# Tuning a minibinder against mouse Lymphocyte antigen 6K

The target is the UPAR/Ly6 domain of mouse Lymphocyte antigen 6K.

Target sequence: LTCHVCEAQNSYACSNPSQCPGEKKFCLLAVTRIFERFFYVSKQCTRRCPTPVVSPPSTNPPSEPKEFLIEKPMPFLFYKCCQWDSCNGEGPPTDQL

Starting binder: GREEIERLFLGIMEEIREYAEELPEEDAREALEMIQELREWYNRAIDQPEADGEEFLVRQILRAFRRYVREYFRAIREANQ

The predicted pose of the binder on its target:
Amino acid sequence: LTCHVCEAQNSYACSNPSQCPGEKKFCLLAVTRIFERFFYVSKQCTRRCPTPVVSPPSTNPPSEPKEFLIEKPMPFLFYKCCQWDSCNGEGPPTDQL
Amino acid sequence: GREEIERLFLGIMEEIREYAEELPEEDAREALEMIQELREWYNRAIDQPEADGEEFLVRQILRAFRRYVREYFRAIREANQ
Repeated sequence: LTCHVCEAQNSYACSNPSQCPGEKKFCLLAVTRIFERFFYVSKQCTRRCPTPVVSPPSTNPPSEPKEFLIEKPMPFLFYKCCQWDSCNGEGPPTDQL
Repeated sequence: GREEIERLFLGIMEEIREYAEELPEEDAREALEMIQELREWYNRAIDQPEADGEEFLVRQILRAFRRYVREYFRAIREANQ
């Protein structure tokens, strides 16, 4: 499994496809916001999902963002956990954070 | 660990307060809002850690936020010259 492994602030714009270690079977996107003008994005391989695993996008045109669970234990606004290569690249539109 | 995270959090709050003392009223008000929001976020962040990696993530977020704070106030200082 290949996931992005990188960090960014105020943007989803980091890209670093990396082969996950064998025990890490999921890609994770974690997003938090401290205040209006600062949010932080972490992309990583993970062994466990803190949320249900997201299915690959369907062939139907996506309306926004059933794949983007805004469901979190504190402090995070959003986790996405998924299992296809580089699936942790994008979260909800930034104006919805 | 957690002791390092707490020192980082407190240090950032102190840095923001110090910056605010040097600023016009409007910018100082923004700094006070940042302090309030950081404190609220931090209290949620340490209240119920869910996984082993969350302490690492909290530390990285605080480091990124401190960098943001320093750049933000540098820009304000330059604009006031």

However plausible, the structures and binding effects described here are computed, not measured.

## Step 1: F9Y/Y68F

Binder Phe9, on helix 1, makes no lasting target contact, while Tyr68, on helix 3, rests on target Phe35 and Phe38. Does F9Y/Y68F compromise recognition of the target?

Prediction: No, recognition is about the same. Phe68 keeps both partners and adds target Arg37, suggesting that the hydroxyl is dispensable. The starting design remains the parent, on which the next replacement is made.

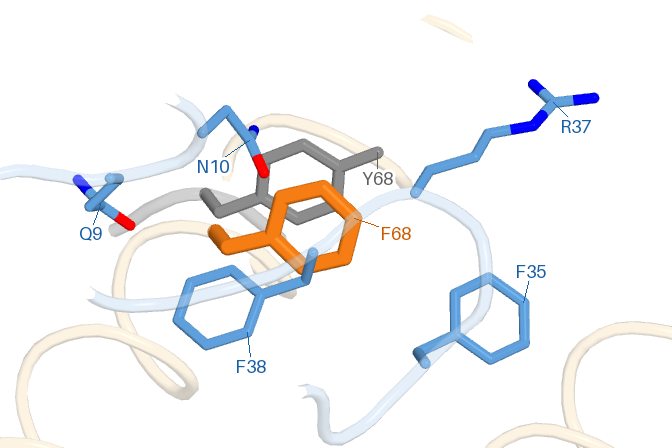
Y68F, with the old side chain gray, the new one orange, and target residues including Phe35, Arg37 and Phe38 blue. Here and below, any dashes link polar atoms that lie close in one sampled model; only those that persist from model to model count as bonds in the text.

## Step 2: E37L

Binder Glu37, on helix 2, lies against target Phe35. Does the E37L variant bind less well than the parent?

Prediction: No, about as well. The binder shifts, and leucine meets the same ring, perhaps merely standing in for glutamate's carbon chain. The parent stays.

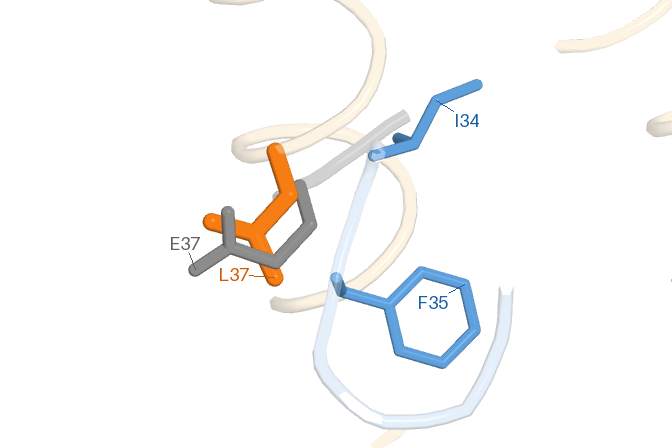
E37L beside target Ile34 and Phe35.

## Step 3: E54F/Y68K

On binder helix 3, Glu54 grazes target Phe76 and Tyr79, and Tyr68 covers target Phe35 and Phe38. Would E54F/Y68K leave binding unaffected?

Prediction: No, binding would drop. Phe54 engages target Pro50, Phe76 and Tyr79, but Lys68 keeps only target Phe38. Losing the ring at 68 may outweigh the new packing, though the two effects are not separated. Neither replacement is kept.

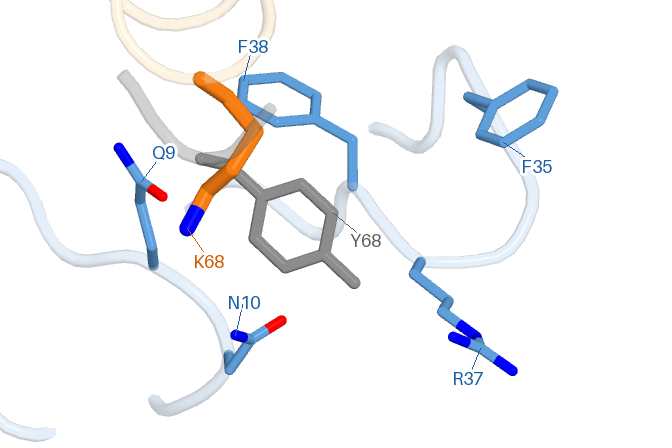
Y68K near target Phe35, Arg37 and Phe38.

## Step 4: L38V/W41L

On binder helix 2, Leu38 touches target Ile34, while Trp41 hydrogen-bonds to target Thr32 and lies against Thr32, Ile34 and Pro75. Is L38V/W41L positive, negative or null for affinity?

Prediction: Strongly negative, most likely. The binder can no longer be placed reliably on the target. Shrinking both side chains probably hollows out the interface, and leucine cannot supply tryptophan's hydrogen bond. The parent stays.

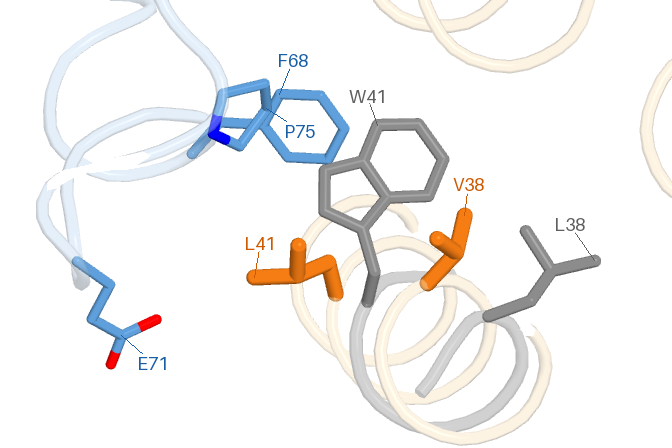
L38V/W41L with target Phe68, Glu71 and Pro75, the old binder overlaid on the new pose.

## Step 5: R44Y/F65V

Binder Arg44, on helix 2, touches target Met74, and binder Phe65, on helix 3, meets target Ile34, Phe35 and Phe38. Does R44Y/F65V compromise recognition?

Prediction: No, recognition is essentially unaffected. In a shifted pose, Tyr44 reaches target Phe76 and Leu77, and Val65 keeps target Phe35 and Phe38. Gains and losses may cancel, and the pair is set aside.

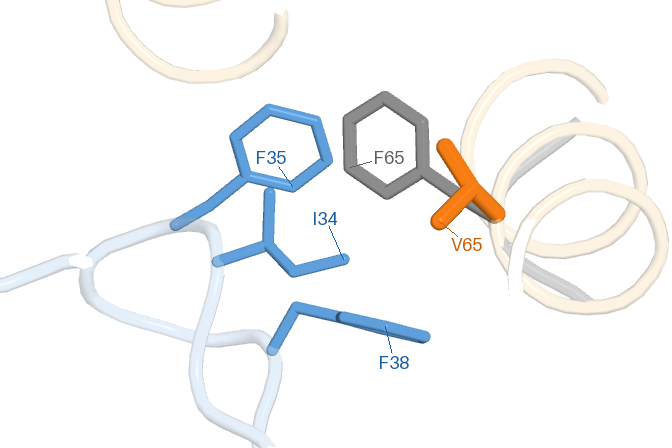
F65V with target Ile34, Phe35 and Phe38, the old binder overlaid on the new pose.

## Step 6: E30Y

Binder Glu30, on helix 2, only brushes target Phe35 and Arg37. Does the E30Y variant bind less well than the parent?

Prediction: No, about as well. Tyr30 settles against target Phe35, which may already be too well covered for another contact to matter. The parent is unchanged.

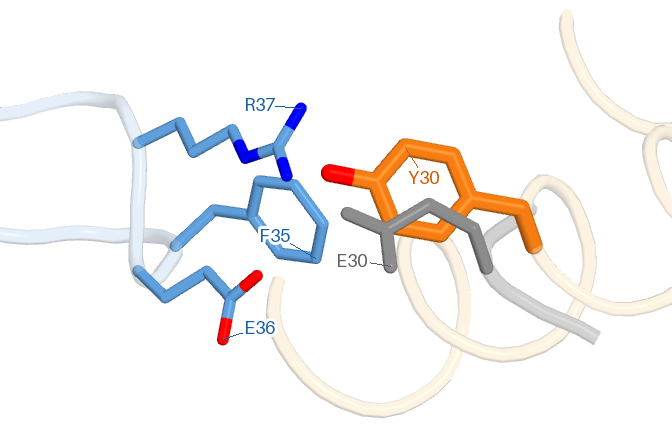
E30Y near target Phe35, Glu36 and Arg37.

## Step 7: E37Q/F65T

Binder Glu37 and Phe65 share target Phe35, and Phe65 also touches target Ile34 and Phe38. Would E37Q/F65T leave binding unaffected?

Prediction: No, binding would rise. Both positions keep their partners as the binder shifts. Binder Leu38 gains target Phe35, and binder Arg44 hydrogen-bonds to the backbone of target Pro75. Less bulk at 65 may let the helices seat better, although either replacement could be responsible. This becomes the parent.

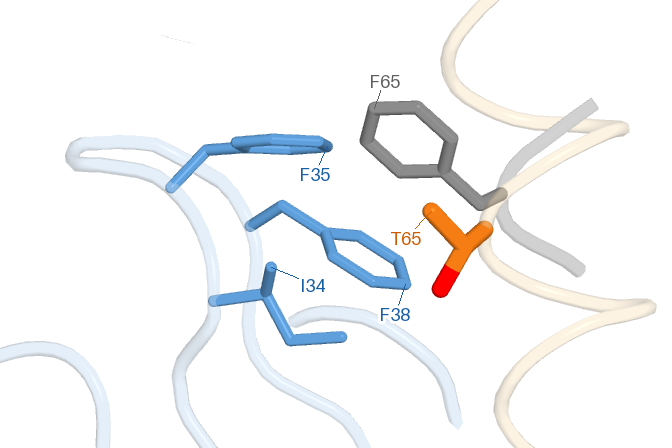
F65T beside target Ile34, Phe35 and Phe38.

## Step 8: F56L/I61Y

On binder helix 3, Phe56 touches target Gln44, and Ile61 sits on target Thr32 and Tyr40. Is F56L/I61Y positive, negative or null for affinity?

Prediction: Null, most likely. Both keep their partners, and Tyr61 adds target Ile34 and a hydrogen bond to the backbone of target Arg33. The pose moves, however, and binder Arg44 loses its backbone bond, possibly offsetting the gain. The parent stays.

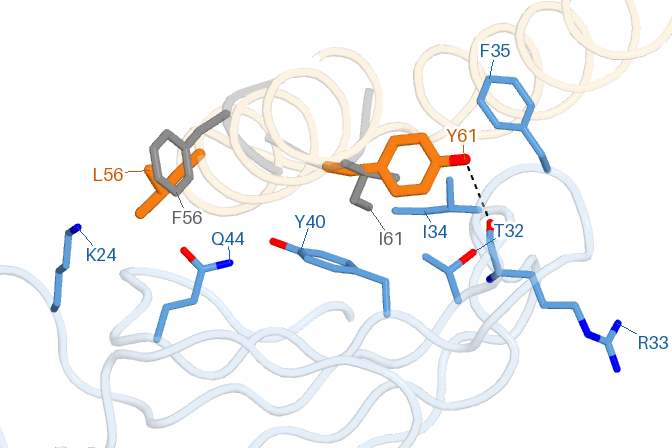
F56L/I61Y among target Thr32, Arg33, Ile34, Tyr40 and Gln44.

## Step 9: E21R/E40R/A51E

In the binder, Glu21 on helix 1 has no stable target partner, Glu40 on helix 2 touches target Pro75, and loop residue Ala51 grazes target Arg48. Does E21R/E40R/A51E compromise recognition?

Prediction: No, recognition improves. Glu51 forms a salt bridge with target Arg48, while neither new arginine holds a target contact. Charge pairing is a plausible cause, but A51E is not tested alone. All three replacements carry forward.

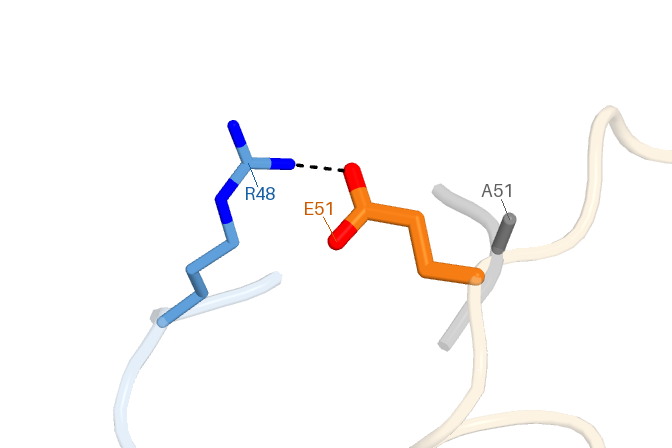
A51E beside target Arg48.

## Step 10: R44W

Binder Arg44 now forms a salt bridge with target Glu71 and rests on target Pro75. Does the R44W variant bind less well than the parent?

Prediction: Yes, less well. Trp44 trades both partners for target Leu77. A large, rigid, uncharged ring may suit this pose less than flexible arginine, though tyrosine is tolerated alongside F65V in step 5. Arg44 stays.

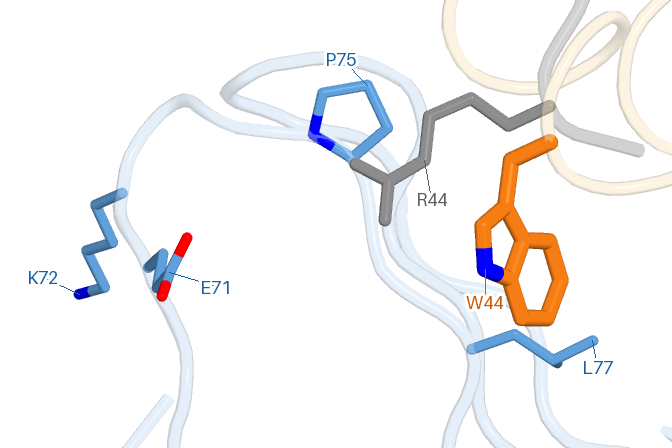
R44W near target Glu71, Pro75 and Leu77.

## Step 11: E54M

Binder Glu54 has no persistent target contact in this parent. Would E54M leave binding unaffected?

Prediction: No, binding would rise slightly. Met54 lies against target Phe76, and other contacts are undisturbed. The flexible, nonpolar side chain probably extends the hydrophobic interface a little. E54M joins the parent.

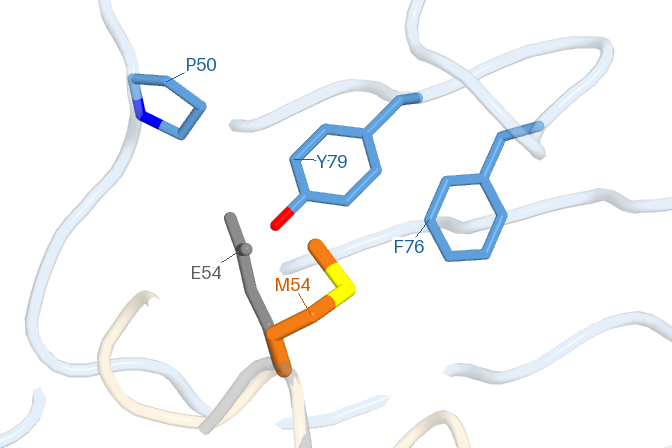
E54M near target Pro50, Phe76 and Tyr79.

## Step 12: Q37E/T65F

Binder Gln37 touches target Phe35 and hydrogen-bonds to the backbone of target Glu36. Binder Thr65 meets target Phe35 and Phe38. Is Q37E/T65F positive, negative or null for affinity?

Prediction: Strongly negative, most likely. Both restored residues add target Ile34, but the backbone bond disappears, as does a salt bridge from binder Asp52 to target Arg47. This reversal of step 7 suggests that fit matters more than extra contacts. The parent stays.

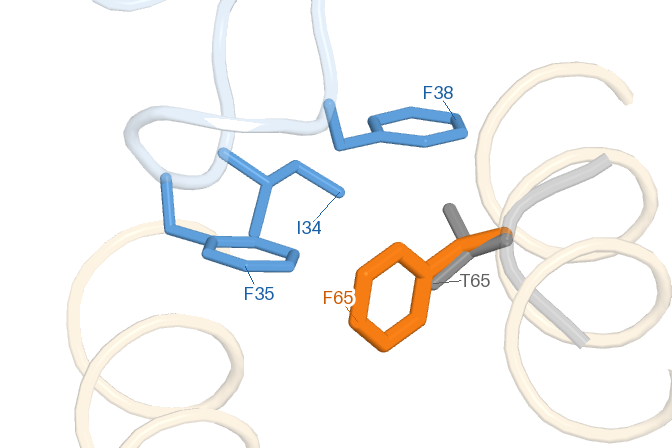
T65F beside target Ile34, Phe35 and Phe38.

## Step 13: R44W/A45L/E51I

Binder Arg44 touches target Met74 and shares target Pro75 with its neighbor Ala45. Binder Glu51 only skims target Arg48 and Pro50 in this parent. Does R44W/A45L/E51I compromise recognition?

Prediction: Yes, recognition is compromised. Trp44 reaches target Val54, Pro75 and Leu77, but Leu45 merely brushes Leu77 and Ile51 finds no lasting partner. Added bulk may unsettle helix 2, consistent with R44W alone. None is kept.

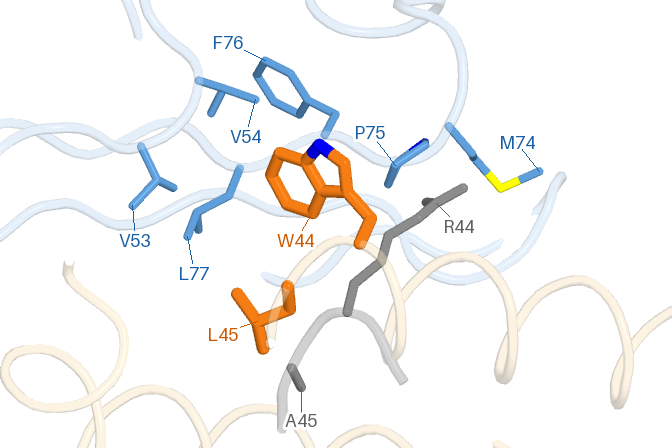
R44W/A45L near target Val54, Met74, Pro75 and Leu77.

## Step 14: M34Y/Q48G

Binder Met34, on helix 2, rests on target Phe35. Gln48, in the binder's loop, touches target Met74 and hydrogen-bonds to its backbone. Does the M34Y/Q48G variant bind less well than the parent?

Prediction: Yes, far less well. The binder shifts, with Tyr34 hydrogen-bonding to target Thr32 and touching target Arg33 and Ile34, while Gly48 loses contact. The bulkier ring, the missing glutamine or both may unseat helix 2. The parent stays.

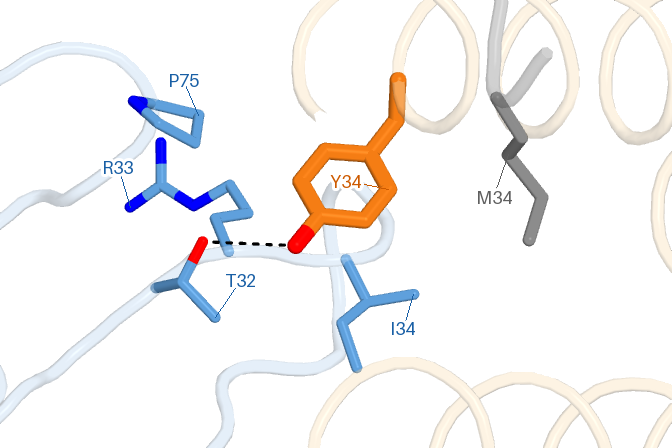
M34Y with target Thr32, Arg33 and Ile34, the old binder overlaid on the new pose.

## Step 15: Q37E/F56R/T65I

In the binder, Gln37 engages target Phe35 and Glu36, Phe56 touches target Gln44, and Thr65 meets target Phe35 and Phe38. Would Q37E/F56R/T65I leave binding unaffected?

Prediction: Yes, essentially unaffected. Glu37 keeps glutamine's contacts, and Ile65 touches target Ile34 and Phe35. Arg56 hydrogen-bonds to target Gln44 but nears the like charge of target Lys24. Tolerance of Glu37 here points to Phe65 as the likelier problem in step 12. The parent is retained.

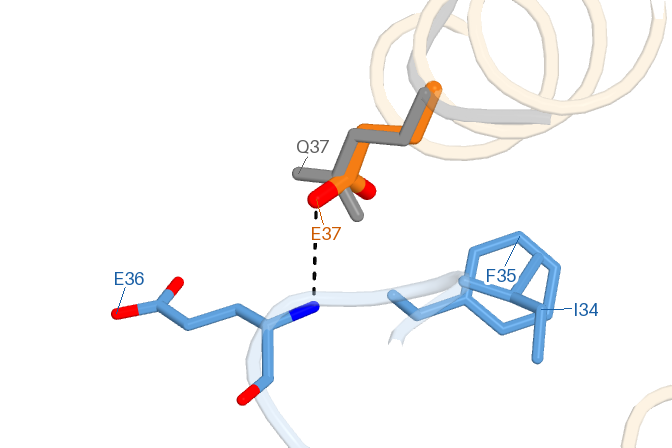
Q37E beside target Ile34, Phe35 and Glu36.

## Step 16: T65Y

Binder Thr65 sits against target Phe35 and Phe38. Is T65Y positive, negative or null for affinity?

Prediction: Strongly negative, most likely. Tyr65 exchanges target Phe35 for Ile34, and the binder loses both the Gln37 hydrogen bond and the Asp52 salt bridge. An aromatic ring here seems too large for the parent's fit. Thr65 stays.

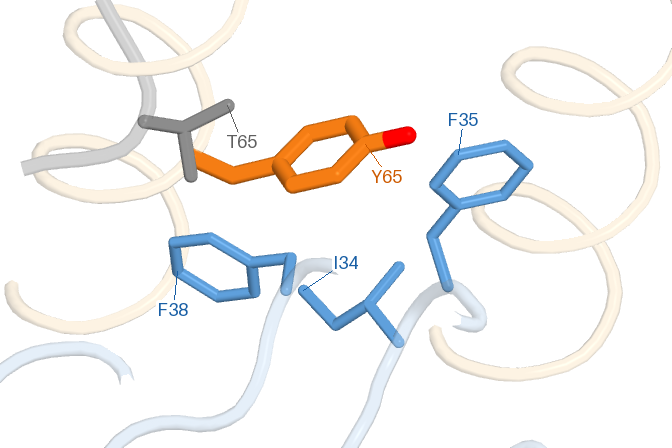
T65Y beside target Ile34, Phe35 and Phe38.

## Step 17: Q37N

Binder Gln37 lies on target Phe35 and bonds to the backbone of target Glu36. Does Q37N compromise recognition?

Prediction: Yes, recognition is compromised. Asn37 only grazes target Ile34 and Phe35, and the hydrogen bond is gone. With the same amide on a chain one carbon shorter, asparagine probably lacks the reach. Gln37 stays.

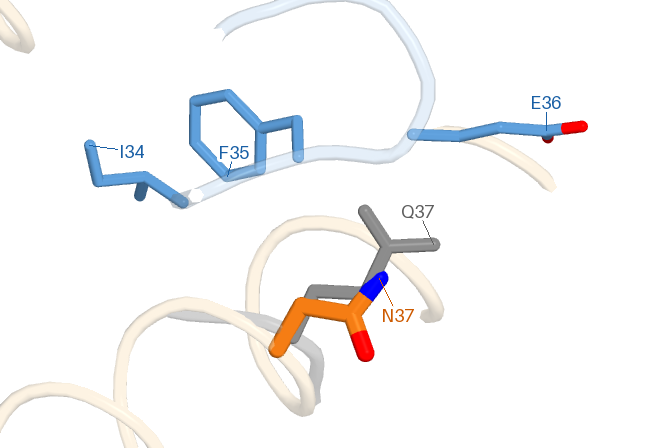
Q37N beside target Ile34, Phe35 and Glu36.

## What this target wants

The best design is the parent from step 11, carrying E21R/E37Q/E40R/A51E/E54M/F65T. It is predicted to bind far better than the starting binder, with moderate confidence in its modelled interface.

Final binder: GREEIERLFLGIMEEIREYARELPEEDAREALEMIQQLRRWYNRAIDQPEEDGMEFLVRQILRATRRYVREYFRAIREANQ

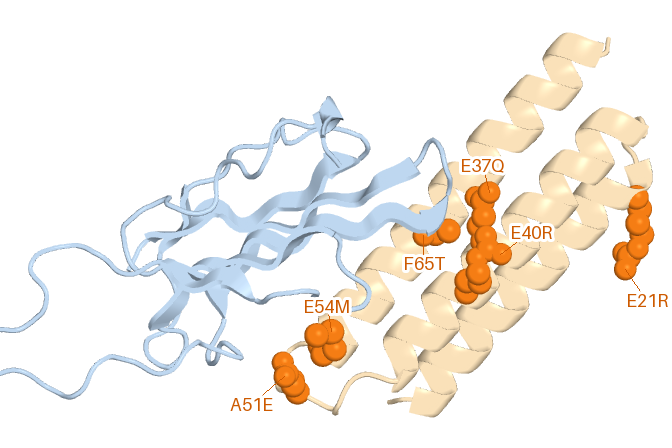
The final complex, with the target pale blue, the binder pale orange and side chains that differ from the start as orange spheres.

The predictions favor covering two hydrophobic areas of the target with helices 2 and 3. Around target Phe35 and Phe38, they favor binder Met34, Leu38 and Val69, an aromatic ring at 68, glutamine's reach at 37, and a compact, beta-branched residue such as threonine at 65. Around target Met74, Pro75 and Phe76, they favor flexible Arg44, small Ala45, and nonpolar Met54 and Leu57 on the binder. Binder Trp41 and Ile61 link this second area to target Thr32 and Ile34.

Polar contacts complete the model. Binder Gln37 and Gln48 hydrogen-bond to the target backbone, while binder Asp52 and Arg67 pair with target Arg47 and Glu7, respectively. An acidic residue at binder position 51 may also help.

The predictions disfavor giving the binder an aromatic ring at 65, tryptophan at 44 or asparagine at 37. They also disfavor L38V/W41L, M34Y/Q48G and E54F/Y68K, each judged only as a pair. An added contact seems most useful when it leaves the existing fit intact.